Side-chain replacements in a nanobody against a bacterial CARD domain-containing protein

The target was a bacterial CARD domain-containing protein, and the sequence used may represent just one of its domains. The site was a helical surface, with nonpolar side chains set among acidic and amide groups.

Target sequence: MEQREIELIEQLVGQDSEINALWNQHNEFKKLIDKMEAKSYLSDTETQEVKELKKKKLAGKTKLQALLDKHK

Starting nanobody: QVQLVESGGGLVQAGGSLRLSCAASGFTDSISVMAWYRQAPGKEREWVAAIRVGSGTPRYADSVKGRFTISRDNAKNTVYLQMNSLKPEDTAVYYCNVVTRDEDGFFENYWGQGTQVTVSA

Numbering runs sequentially along each chain, with no antibody scheme. All structures and binding effects were computed rather than measured, and could be mistaken.

At the start, the binder's CDR1 and CDR2 loops met the target around Glu7, Glu10 and Gln11, its framework covered Gly14 and Gln15, and its CDR3 reached from Ile9 across Trp23 to Lys31. Each round made replacements in the template, the best binder so far, and was judged against it.

1. Arg101Met+Phe107Leu was scored, and the predicted verdict was a loss. In CDR3, Arg101 had only grazed the target's Ile6, while Phe107 had rested on its Ile9, Glu10, Val13 and Trp23. The variant, lacking both a charge and a ring, had no reliable pose, and neither replacement could be blamed separately.

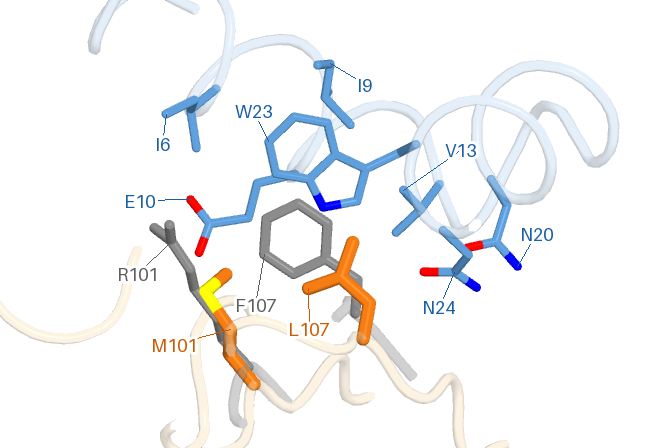
Arg101Met+Phe107Leu is overlaid on the template's pose near target Ile6, Val13 and Trp23, with old side chains gray, new ones orange and target residues blue. These views use one predicted model apiece and draw its polar contacts as dashes; some don't hold up in repeat predictions, and the text doesn't count them.

2. Phe106Gln+Phe107Tyr likely made a looser binder than the template. Phe106, also in CDR3, had lain against the target's Asn24, Asn27 and Glu28. Both replacements added polar groups, which are costly to bury without partners, but the variant could not be placed well enough to check this.

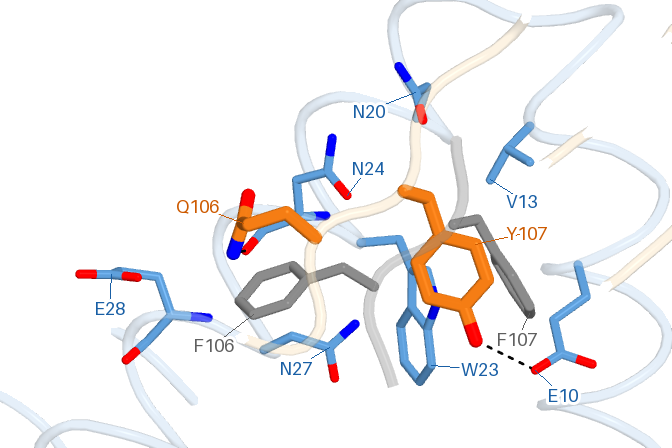
Phe106Gln+Phe107Tyr is shown with target Val13, Trp23, Asn24, Asn27 and Glu28.

3. Ser32Leu+Asn109Ala was predicted to be unfavorable for binding. Ser32 in CDR1 had hydrogen-bonded to the target's Glu10, and Asn109 in CDR3 to the backbone of its Val13. Neither new side chain could form such bonds, though with the pose uncertain, the cause stayed open.

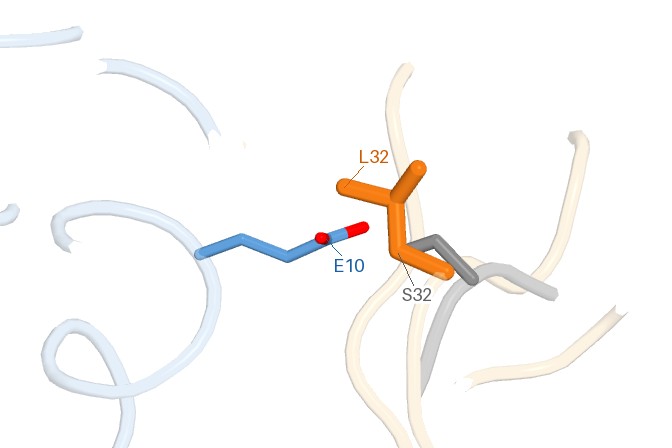
Ser32Leu is overlaid on the template's pose beside target Glu10.

4. The Val33Gly+Val99Ala variant's computed affinity decreased. Val33 in CDR1 had leaned on the target's Glu10, and Val99 in CDR3 on its Val13. Trimming both plausibly removed close packing, although no dependable complex emerged to show it.

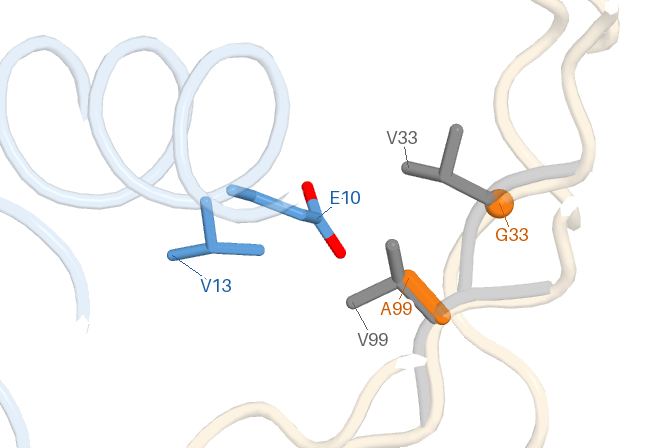
Val33Gly+Val99Ala is overlaid on the template's pose near target Glu10 and Val13.

5. Gly105Lys+Phe107Ile was modelled as an affinity-reducing change. The backbone of Gly105, in CDR3, had hydrogen-bonded to the target's Trp23 and Asn27. Lysine added a long side chain there, while isoleucine put a branch close to the backbone at 107. The pose was unresolved, and their effects could not be separated.

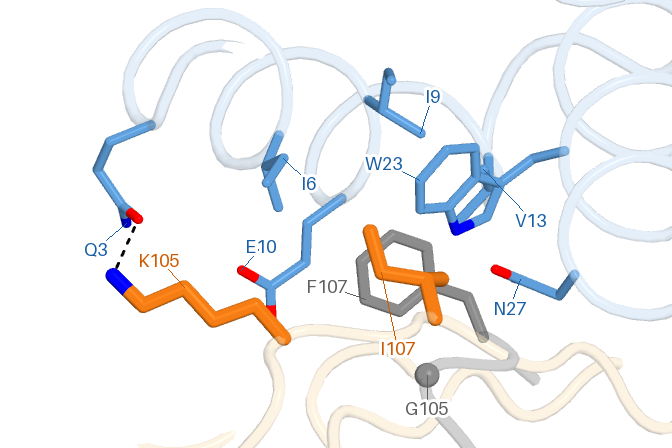
Gly105Lys+Phe107Ile is shown with target Glu10, Val13, Trp23 and Asn27.

6. Arg101Phe was scored as a predicted loss, with no trustworthy pose. Arginine's faint contact with the target's Ile6 did little to explain this. Its positive charge may have suited the acidic surroundings in a way that a neutral ring could not.

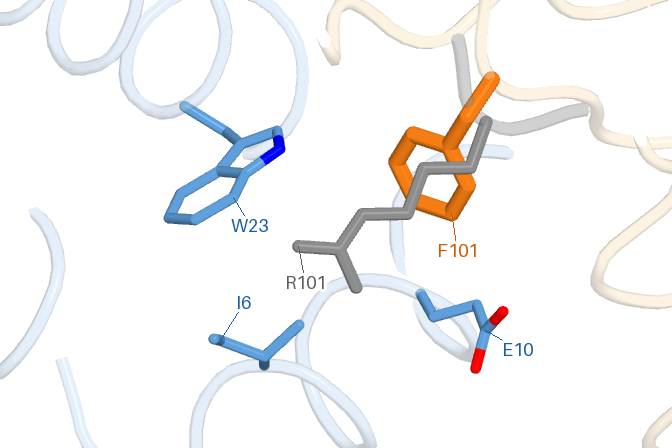
Arg101Phe is overlaid on the template's pose near target Ile6, Glu10 and Trp23.

7. Val99Ser likely loosened binding. Valine had met the target's Val13, one nonpolar side chain against another, and serine was smaller and polar. Its placement was uncertain, but together with round 4 the result suggested that this position needed hydrophobic bulk.

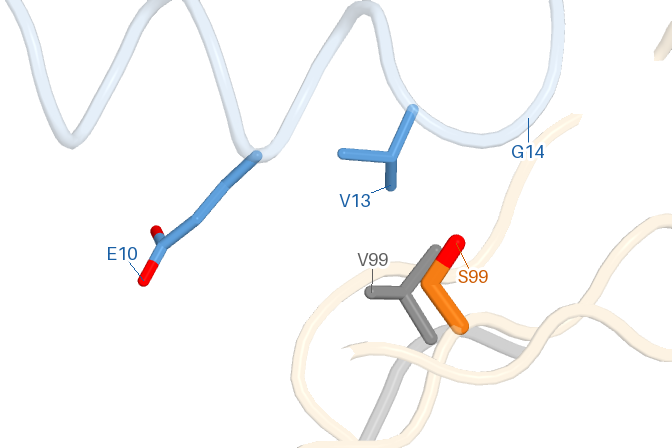
Val99Ser is shown with target Glu10, Val13 and Gly14.

8. Phe107Leu was predicted to be favorable, and it became the template. Leucine gave up the ring's contact with the target's Ile9, kept Glu10, Val13 and Trp23, and added a backbone hydrogen bond to Asn24. Elsewhere, the binder's Arg101 formed a salt bridge with Glu10 and its Arg52 bonded to the backbone of Glu7, while Ser32 lost its hydrogen bond to Glu10. The smaller hydrophobe may have let the loop settle better. In hindsight, round 1's loss pointed to Arg101Met.

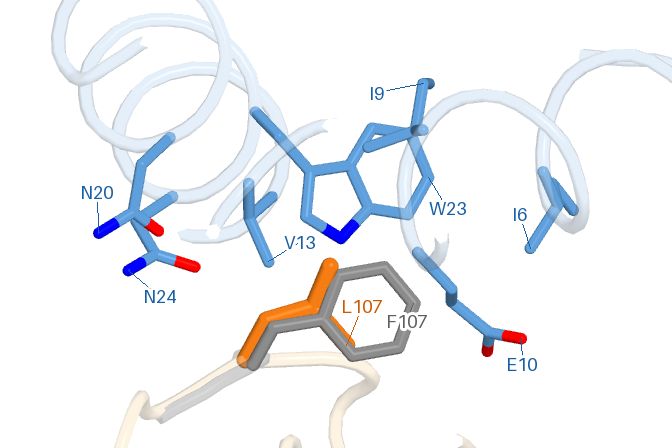
Phe107Leu is shown with target Ile9, Glu10, Val13, Trp23 and Asn24.

9. The Asp104Gln+Leu107Tyr variant's predicted affinity fell sharply, and no credible pose was found. Asp104 in CDR3 had formed a salt bridge with the target's Lys31, which neutral glutamine could not replace. Tyrosine brought a large, polar-tipped ring to leucine's place by Val13 and Trp23. Either might have been responsible.

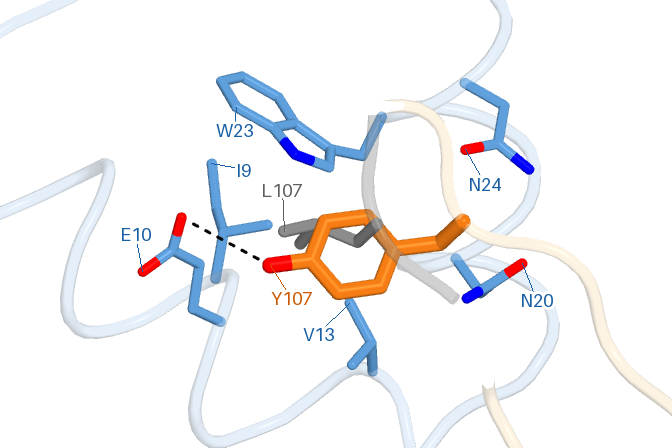
Leu107Tyr is shown with target Glu10, Val13, Trp23 and Asn24.

10. Arg52Tyr was computed to be affinity-reducing. In CDR2, arginine had packed against the target's Glu7, bonded to its backbone and made a salt bridge with Glu10. Tyrosine kept the packing but offered only a hydrogen bond to Glu10, and the binder's Ser32 regained its own bond to that residue. The ring apparently gave up the charge pairing while still occupying considerable space.

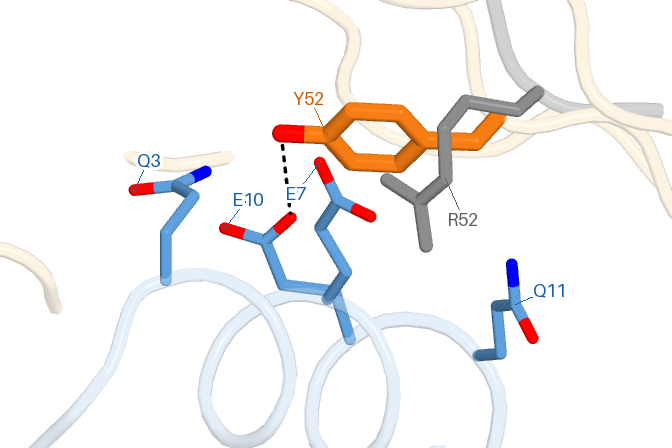
Arg52Tyr is shown with target Glu7, Glu10 and Gln11.

11. Arg52Ser+Phe106Ile was scored as a large predicted gain, and both replacements entered the template. Ser52 surrendered the salt bridge and backbone bond, but stayed against the target's Glu7 and hydrogen-bonded to Gln11. The binder's Val33 and Ala50 now also packed on Gln11, and its Ser55 bonded to Glu7, suggesting that a small residue let CDR2 draw closer. Ile106 kept the target's Asn24 and Glu28, though both it and Gly105 lost contact with Asn27. The credit belonged to the pair, as neither was tried alone.

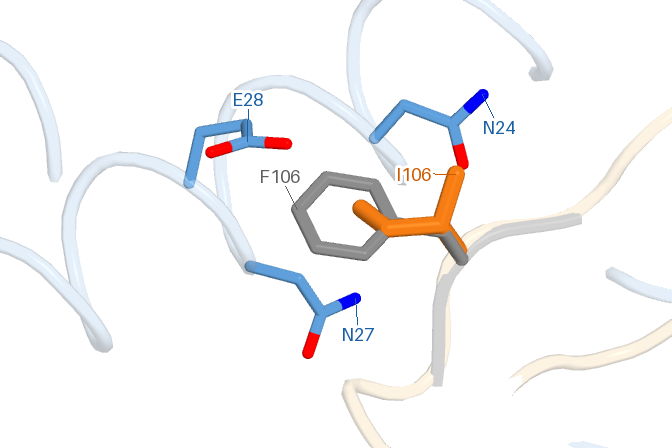
Phe106Ile is shown with target Asn24, Asn27 and Glu28.

12. Gly105Asp+Ile106Val likely made a much looser binder. Asp105 kept the backbone bond to the target's Trp23 and restored the one to Asn27, but the shorter Val106 left Glu28 and scarcely reached Asn24. Lost packing may have mattered, as may adding a negative charge against an acidic site.

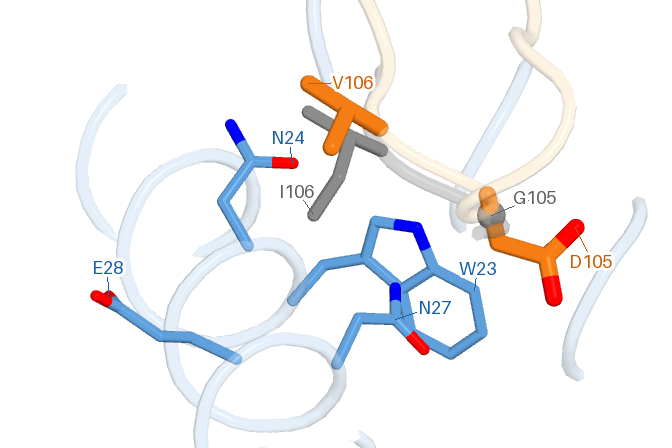
Gly105Asp+Ile106Val is shown with target Trp23, Asn24, Asn27 and Glu28.

13. Ile106Tyr was unfavorable in the prediction. Tyrosine retained isoleucine's packing on the target's Asn24 and Glu28, reached Asn27 and hydrogen-bonded to Glu28. These contacts did not explain the loss, a reminder that touching more of a target need not mean fitting it better.

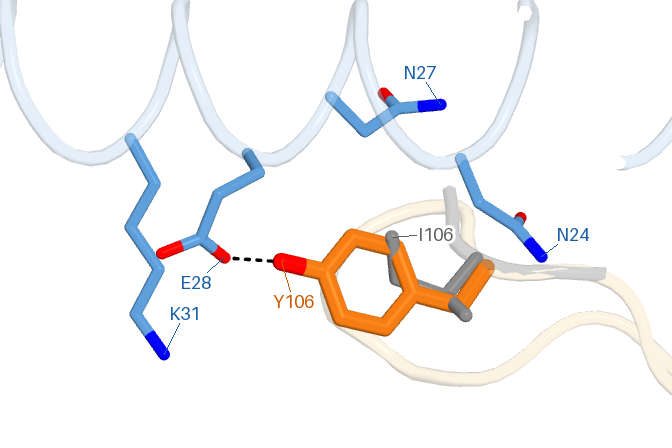
Ile106Tyr is shown with target Asn24, Asn27, Glu28 and Lys31.

14. The Ser32Met+Arg101Tyr variant's modelled affinity dropped steeply, leaving no reliable pose. Ser32 had been only brushing the target's Glu10, whereas Arg101 had held it in a salt bridge. Removing that charge probably hurt, in line with rounds 1 and 6, although methionine's bulk could have contributed.

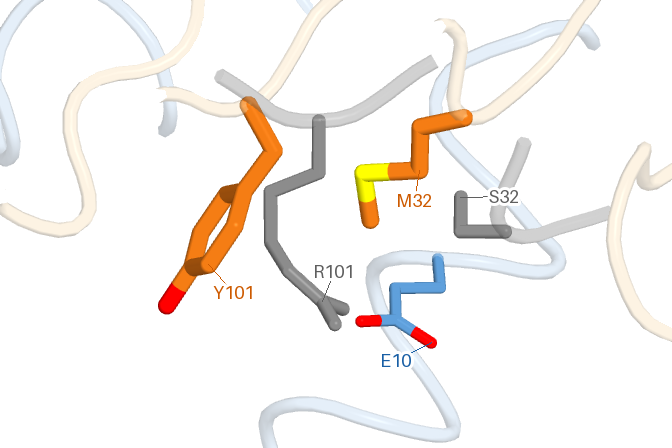
Ser32Met+Arg101Tyr is shown beside target Glu10.

15. Asp104Glu was predicted to be an affinity-reducing change. Glutamate preserved both the packing and the salt bridge with the target's Lys31, so the contacts gave no explanation. The longer, more flexible side chain may have been costlier to hold in place.

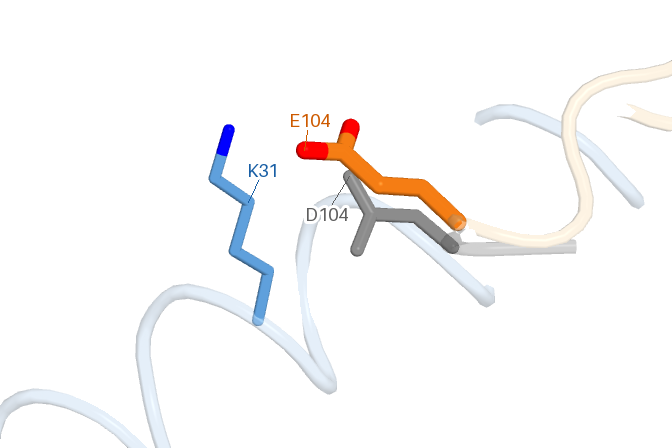
Asp104Glu is shown beside target Lys31.

16. Gly105Ile was scored, and the predicted verdict was a large loss. Glycine had bonded through its backbone to the target's Trp23, and the isoleucine variant could not be placed with confidence. Glycine permits backbone angles that branched residues resist, so the loop's shape may have depended on it.

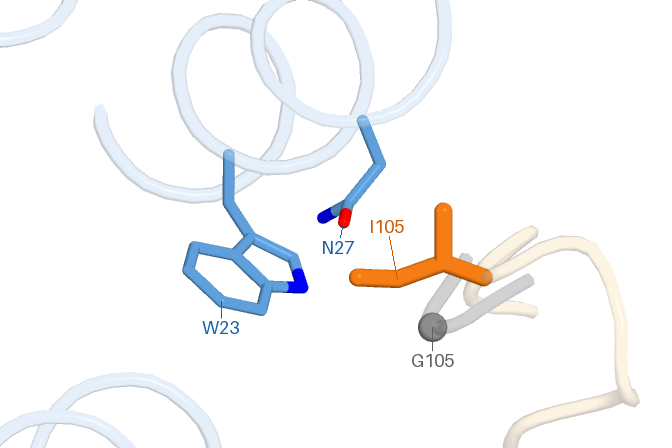
Gly105Ile is overlaid on the template's pose near target Trp23 and Asn27.

17. Gly105Arg+Leu107Ala likely weakened binding greatly. Arg105 kept the backbone bond to the target's Trp23, packed against it, and added a backbone bond to Asn27 and a salt bridge with Glu10. Ala107 retained Val13 and the bond to Asn24 but lost Glu10 and Trp23. The binder's Arg101 and Ile106 gained packing on Glu10 and Asn27 respectively, while its Ala50 left Gln11 and its Asn109 left Val13. The new contacts apparently could not offset losing leucine's bulk, glycine's freedom, or both.

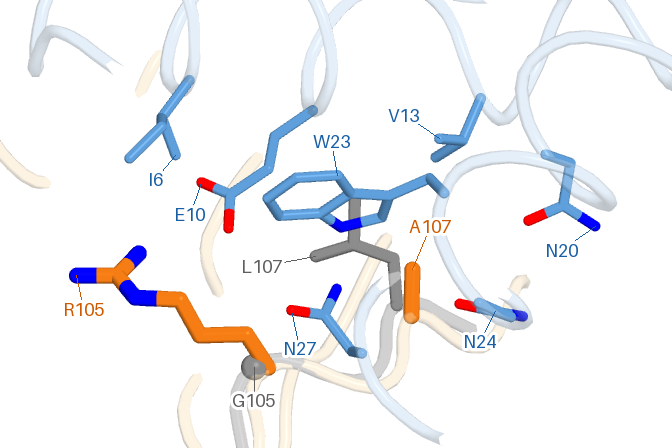
Gly105Arg+Leu107Ala is shown with target Glu10, Val13, Trp23, Asn24 and Asn27.

18. Ser32Ala+Ala50Thr was predicted to be favorable, and both replacements were carried forward. Ala32 packed on the target's Glu10, which serine had only skimmed, and Thr50 in CDR2 rested on Gln11 as alanine had. The binder's Asn109 and Trp111 lost packing on Val13 and Gly14 respectively. A snugger fit around Glu10 and Gln11 may have outweighed this, but neither replacement was isolated.

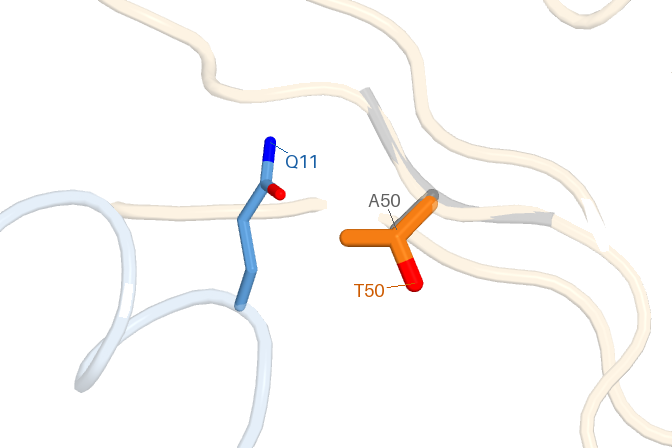
Ala50Thr is shown beside target Gln11.

The best design overall carried Ser32Ala+Ala50Thr+Arg52Ser+Phe106Ile+Phe107Leu. It had a confidently modelled interface and was predicted to bind far better than the starting nanobody.

Final nanobody: QVQLVESGGGLVQAGGSLRLSCAASGFTDSIAVMAWYRQAPGKEREWVATISVGSGTPRYADSVKGRFTISRDNAKNTVYLQMNSLKPEDTAVYYCNVVTRDEDGILENYWGQGTQVTVSA

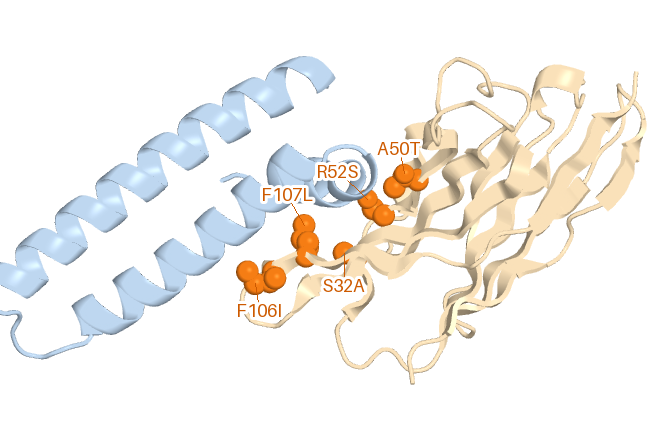
The whole final complex is shown with the target pale blue, the binder pale orange and the side chains that differ from the start as orange spheres.

For this target, the predictions favored medium-sized aliphatic side chains in the binder's CDR3: Leu107 against the target's Val13 and Trp23, Val99 against Val13, and Ile106 against Asn24 and Glu28. Around them, they favored Arg101 paired with the target's Glu10, the short acid Asp104 paired with Lys31, and Gly105 bonding through its backbone to Trp23.

Facing the target's Glu7, Glu10 and Gln11, the predictions favored compact binder residues, namely Ala32, Val33, Thr50 and Ser52, though the evidence came from paired replacements. The binder's framework Tyr37 and Trp47 held the target's Gln15 in both the starting and final models, but were never varied.

The predictions argued against removing the charge at binder position 101, lengthening the acid at 104, giving 105 a side chain, shrinking 99, or placing tyrosine at 52 or 106. Long side chains at 32 and tyrosine or alanine at 107 also accompanied predicted losses, though only in combination with other replacements.